# Fitting a nanobody to a cupin surface

The site on this cupin type-2 domain-containing protein mixes aromatic rings with acidic and basic side chains, many of them on loops. A nanobody has to cover the nonpolar patches while leaving nearby charges and backbone groups with suitable partners.

Target sequence: MIGNEKYNINTDIKFEALQLIDVQQLSNQCQEKWFNQTLCQVNDSVVRLGIIQGEFHWHKHDKEDELFYVISGKLFVEVEGREIELTPNQGFMVPREVLHRTRAPERTVMLMMSGCTVTPVGD

Starting nanobody: QVQLQESGGGLVQAGGSLRLSCAASGSIFEDLLLGWYRQAPGKQRELVAHSLDEEHPVYADSVKGRFTISRDNAKNTVYLQMNSLKPEDTAVYYCNAEEWEGGTITESYWGQGTQVTVSS

A model of the two together, with the target as the first chain:
């Protein structure tokens, strides 16, 4: 549907166990304004790289909590009733079933962590 | 450029129903992200319902289970079916359309609003 066709999302796990994950190198090699890549699985959770500039649509995840953790740039997380600003080394966890949207006024690199059943564009 | 016109607001008793319509003028209707916001007097405009497409609607917690968003691409119209209305639903309801390109929202359009008043 619209999500996978219009968003650059790769849900294949990019790194096997015991492989180095270098987020700086990955982000430097990516020229996309929007890119989403699953990096590894830890137990029943996945760690995903997110590169964003601009606004993502309103969405929620029915079964998965989602942590946003900013590496560089600036991310705003809009949760019904308020807006949370994240700068580098700040994180914010959005619980399952909570409606939210994100926006980044400048190119932003972040990690996202959620249950391995997550659909990145939402349910 | 997209123009939006809402209709269907009015006065209704608590427990009643209304259906809002929003007609869009534009040839790319099916590519729009469409939704409804509302604003009560003295409060900030808040999201009511939005949809990425026909299969991915989302709703504010306060209306979930009572309101349904839908669209008719042939008529370039988005609807909000509001059931089990409460006095707290009293507000001006605004239609919203967003154009999306290259992973981001590029334009946002708003209707003039339609008043919904729910009497107790």
């Amino acid at each position: 549907m619209i999500g996978n066709e219009k968003y650059n999302i790769n849900t294949d796990i990019k790194f096997e166990a015991l492989q180095l994950i270098d987020v700086q190198q990955l982000s430097n090699q990516c020229q996309e304004k929007w890119f989403n890549q699953t990096l590894c699985q830890v137990n029943d959770s996945v760690v995903r790289l997110g590169i964003i500039q601009g606004e993502f649509h309103w969405h929620k995840h029915d079964k998965e909590d989602e942590l946003f953790y900013v590496i560089s740039g600036k991310l705003f997380v809009e949760v019904e009733g308020r807006e949370i600003e994240l700068t580098p080394n700040q994180g914010f966890m959005v619980p399952r079933e909570v409606l939210h949207r994100t926006r980044a006024p400048e190119r932003t690199v972040m990690l996202m962590m959620s249950g391995c059943t997550v659909t990145p564009v939402g349910d | 450029q997209v123009q939006l016109q809402e209709s269907g607001g009015g006065l209704v008793q608590a427990g009643g129903s209304l259906r809002l319509s929003c007609a869009a003028s534009g040839s790319i209707f099916e590519d729009l992200l469409l939704g409804w916001y509302r604003q009560a007097p003295g409060k900030q405009r808040e999201l009511v319902a939005h949809s990425l497409d026909e299969e991915h609607p989302v709703y504010a917690d306060s209306v979930k289970g009572r309101f349904t968003i839908s669209r008719d691409n042939a008529k370039n119209t988005v609807y909000l079916q509001m059931n089990s209305l409460k006095p707290e639903d009293t507000a001006v309801y605004y239609c919203n359309a967003e154009e999306w390109e290259g992973g981001t929202i590029t334009e946002s359009y708003w209707g003039q609003g339609t008043q919904v008043t729910v009497s107790s």

All structures and effects on binding here are computed predictions, not measurements. Numbering is sequential along each chain, with no antibody scheme, and every mutation is in the binder.

At the start, binder Y37, L47, H50 and V58 gather around target W58. In CDR3, W100 rests against target K6 and Y7, while binder E98 pairs with target R101.

## CDR1 and CDR2

What does E55I do in CDR2?

It is predicted to destabilize the starting complex. Binder E55 has no persistent target contact, and the isoleucine design cannot be placed reliably, so the contacts do not explain the loss.

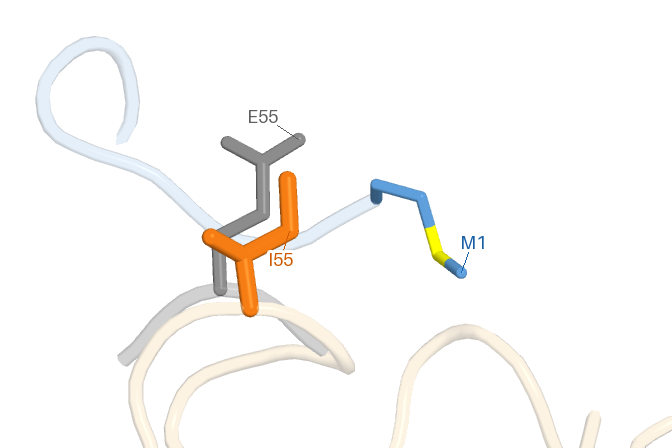
E55I near target M1, with the old side chain gray, the new one orange and target residues blue. Only one of the repeated predictions is pictured each time, with dashes for its possible hydrogen bonds; the text goes by what most predictions agree on, which may be fewer bonds.

How does the starting design respond to L33Q and V58Q?

The modelled interface deteriorates. Binder L33 grazes target H57, and binder V58 lies against target W58 and L99. With two glutamines, the binding arrangement is uncertain. Polar amides may suit these surfaces poorly, though either mutation could be responsible.

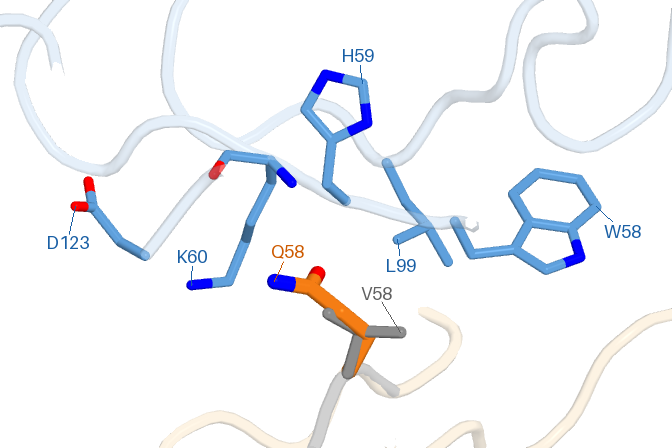
V58Q, overlaid on the earlier pose, with target W58, H59, K60 and L99.

## The CDR3 tip and the CDR2 flank

What happens with T104G in CDR3?

The modelled interface improves greatly over the start. Threonine hydrogen-bonds to the backbone of target E55, whereas glycine only brushes target Y7, W34, Q53 and E55. Elsewhere, binder L52, H56 and I105 gain contacts with target V121, D123 and Y7, respectively. Removing threonine may let the nanobody settle differently. This becomes the best design so far.

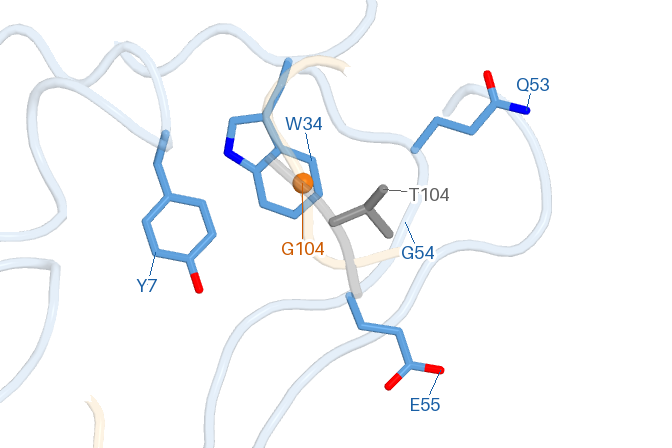
T104G beside target Y7, W34, Q53 and E55.

What follows from adding L52I, H56R and G104L?

The combination is predicted to stabilize the complex, and all three mutations carry forward. L104 lies against target K33, W34, Q53 and G54, while binder G102 and G103 gain backbone hydrogen bonds to target K6. Binder I52 and R56 retain contact with target H57 and D123, respectively, though some packing is lost, including on target M1 and V121. Covering the target's W34 ring with a nonpolar side chain plausibly helps, but no mutation is isolated.

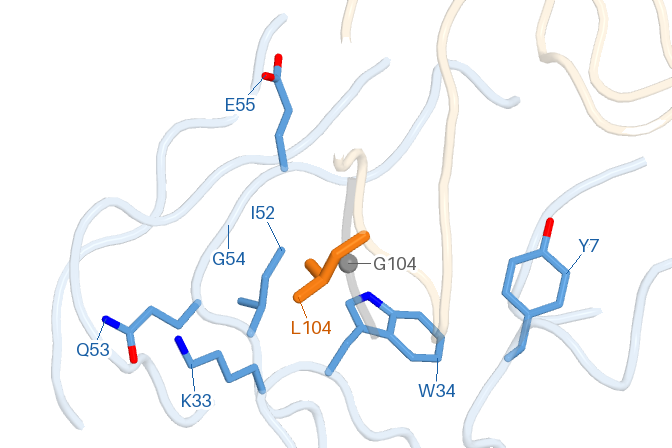
G104L among target K33, W34, Q53 and G54.

How does L104P fare on this background?

The modelled interface deteriorates sharply. Proline still meets target W34, Q53 and G54 but loses K33. Farther away, binder L33 loses its packing against target H57, as does binder V58 against target H59 and K60. Proline's constrained backbone may reshape the loop and shift the nanobody.

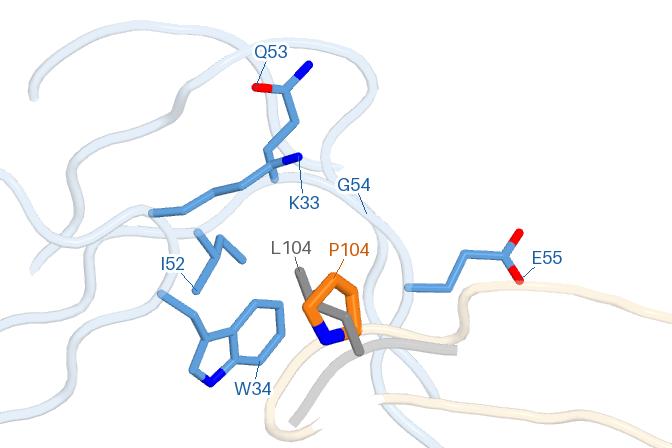
L104P with target K33, W34, Q53 and G54.

What about V58S, W100Y and L104M together?

They are predicted to destabilize the complex severely. Three nonpolar contacts change at once: binder V58 against target H59, K60 and L99, binder W100 against target K6 and Y7, and binder L104 around target W34. No dependable arrangement emerges, and their effects cannot be separated.

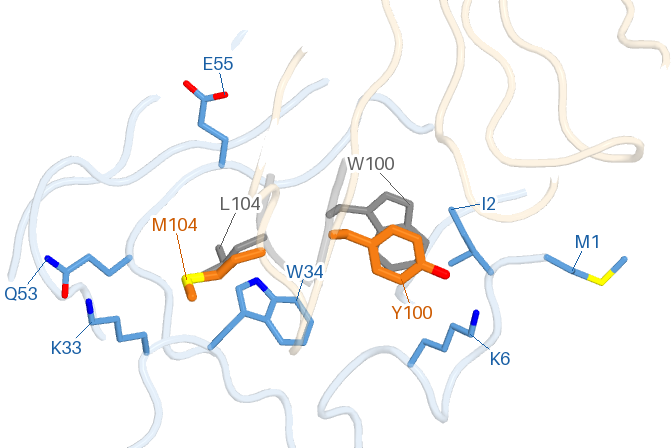
L104M and W100Y with target I2, K6, K33 and W34.

Where do D53L, V58L and L104T lead?

The modelled interface deteriorates greatly against the best design so far. L53 loses the aspartate's faint contact with target I2, and binder L58 meets target W58 in place of H59. T104 only skims the patch that leucine covered, perhaps because it is shorter and more polar, although all three mutations may contribute.

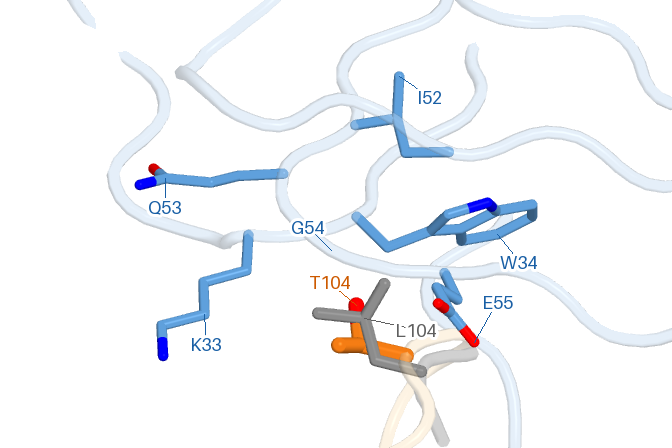
L104T near target K33, W34, Q53 and E55.

What is the effect of V58I with G103I?

The pair is predicted to destabilize the complex strongly. Binder V58 sits against target H59, K60 and L99, and binder G103 bonds backbone to backbone with target K6. The new design has no trustworthy placement. Position 103 may need glycine's flexibility, or position 58 may have little spare room.

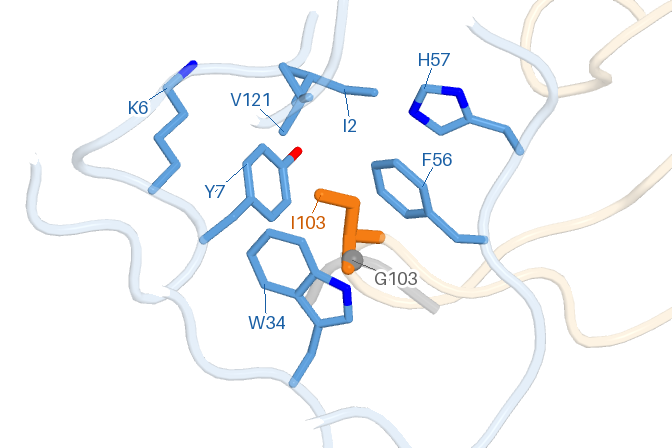
G103I with target K6, Y7, W34 and F56.

And V58E by itself?

The modelled interface deteriorates. Glutamate forms a salt bridge with target K60 and keeps touching L99, but loses valine's contact with target H59. The new ion pair may not repay that loss and the cost of partly removing a charge from water.

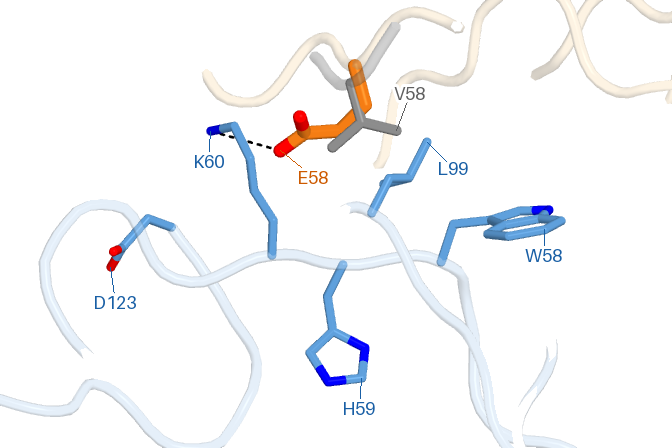
V58E beside target H59, K60 and L99.

What do G102K and L104I do together?

The modelled interface improves, making this the best design so far. K102 preserves the backbone hydrogen bond to target K6, and binder I104 covers target K33, W34 and G54, though no longer Q53. No new contact explains the gain, and neither mutation can take sole credit.

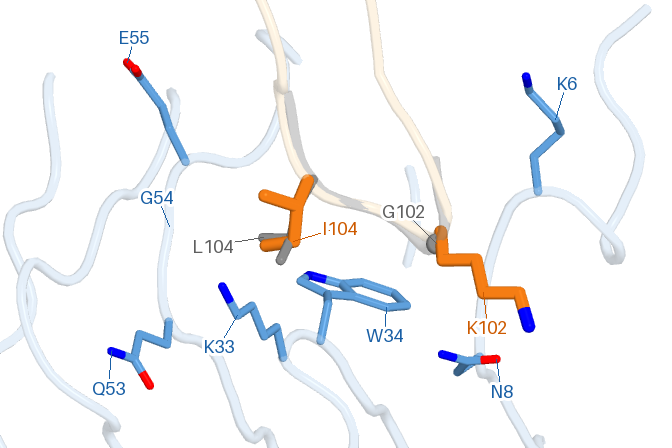
L104I and G102K with target K6, N8, K33 and W34.

How does this design respond to I104P?

The mutation is predicted to destabilize the complex greatly. Proline exchanges contact with target K33 for Q53, and binder E98 comes close to the like charge of target E55. That approach and the loss of target K33 also accompany L104P, suggesting a similar distortion of the loop.

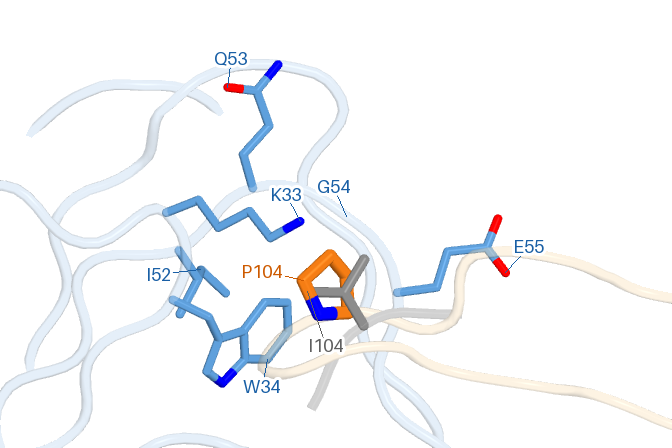
I104P among target K33, W34, Q53 and G54.

## Around the target's chain ends

What comes of R56Y and E101D?

The modelled interface deteriorates steeply. Binder R56 spans both ends of the target, hydrogen-bonding to the I2 backbone and leaning on D123. Tyrosine instead engages only target M1. Binder position 101 grazes target K6 with either acid, so the lost span is the more visible explanation, though it is not isolated.

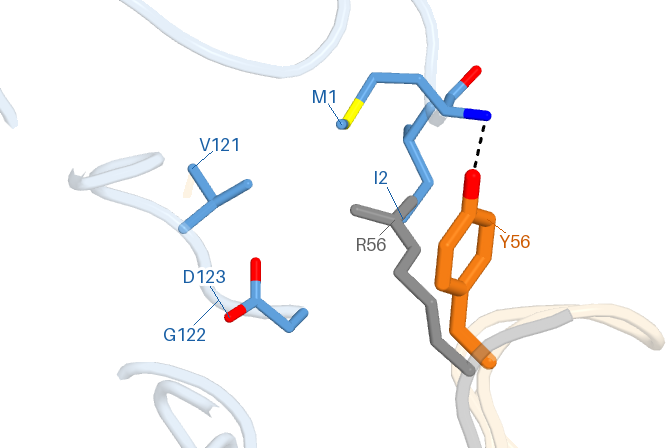
R56Y with target M1, I2 and D123.

How do D53Y and G103L compare with the best design so far?

They are predicted to destabilize the complex severely. Binder D53 now hydrogen-bonds to the backbone of target I2, and binder G103 to that of target K6. The bulkier design cannot be positioned with confidence. Crowding at either place could be the cause.

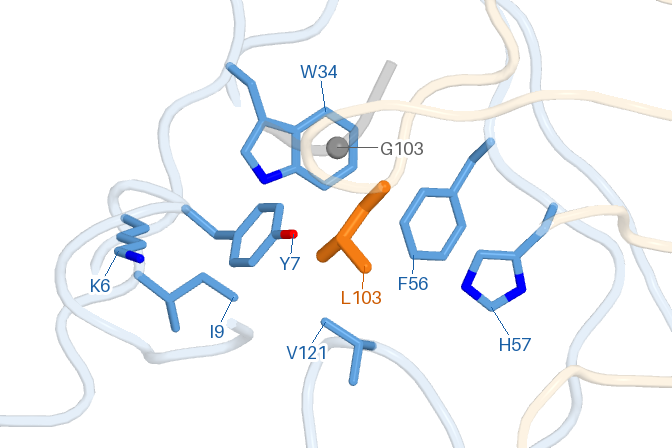
G103L near target K6, Y7, W34 and F56.

## The CDR3 base and CDR2

What happens when D53G, Y59R and E98T are combined?

The modelled interface deteriorates greatly, leaving the arrangement unresolved. The mutations remove the side chains that bond to the target's I2 backbone and pair with its R101, while binder Y59 had only a glancing contact with target L99. Losing either acid could matter, as could adding the arginine.

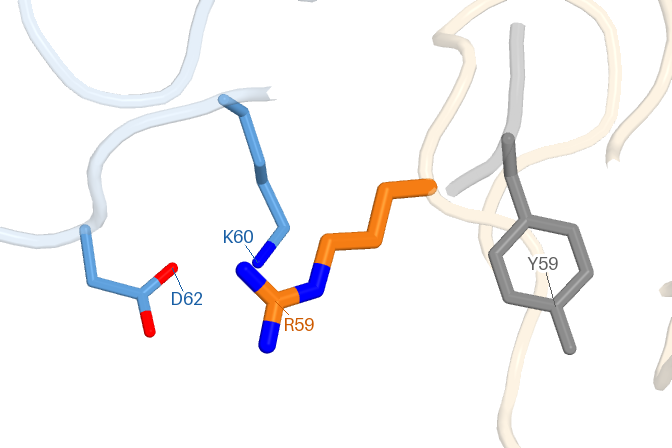
Y59R, superimposed on the earlier pose, with target K60 and D62.

What about R56K with E98R?

This pair is predicted to destabilize the complex strongly, and no reliable placement is found. Lysine may not reproduce binder R56's contacts with target I2 and D123. E98R, meanwhile, puts a positive charge where the acidic partner of target R101 stood, which would be expected to repel it.

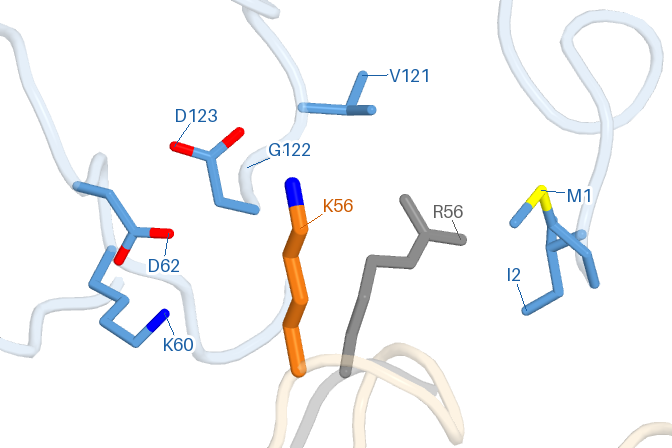
R56K, overlaid on the earlier pose, with target M1, I2 and D123.

What does E98F do alone?

The modelled interface deteriorates sharply, and the nanobody's position becomes uncertain. Phenylalanine cannot form glutamate's salt bridge with target R101. Its bulk may also interfere, but loss of the ion pair fits all three replacements at this position.

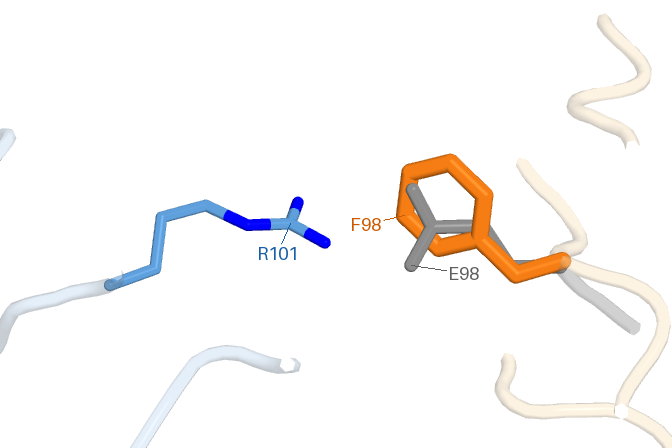
E98F, superimposed on the earlier pose, beside target R101.

## The whole interface

The best design overall carries L52I, H56R, G102K and T104I relative to the start, and its modelled interface is greatly improved and confidently placed.

Its sequence: QVQLQESGGGLVQAGGSLRLSCAASGSIFEDLLLGWYRQAPGKQRELVAHSIDEERPVYADSVKGRFTISRDNAKNTVYLQMNSLKPEDTAVYYCNAEEWEKGIITESYWGQGTQVTVSS

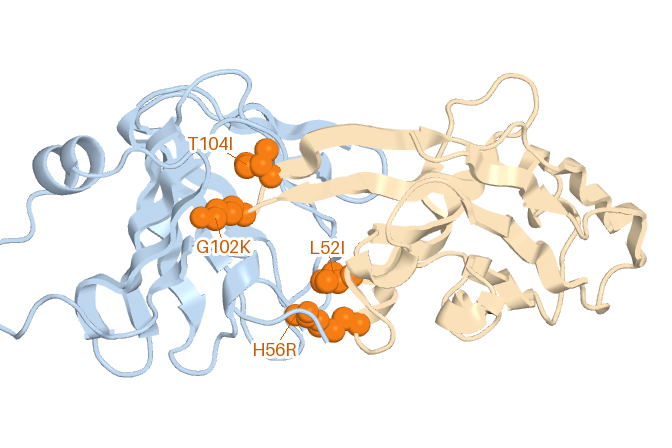
The whole complex, with the target pale blue, the binder pale orange and side chains that differ from the start as orange spheres.

What does this target want from a binder?

The predictions favor an acid at binder position 98, facing target R101, and isoleucine or leucine at binder position 104, against target K33 and W34, although both nonpolar residues arrive alongside other mutations. The favored CDR3 keeps W100 against target I2, K6 and Y7. Its backbone bonds to target K6 through K102 and G103, and to target E55 through I105.

In CDR2, they favor a compact valine at 58, with D53 and R56 engaging the target's chain ends. Binder Y37, L47 and H50 remain around target W58, with no alternatives tested.

Single mutations argue against proline or threonine at binder position 104, glutamate at 58, isoleucine at 55 and phenylalanine at 98. The predictions also disfavor bulky side chains at 103, though only on the evidence of combined mutations.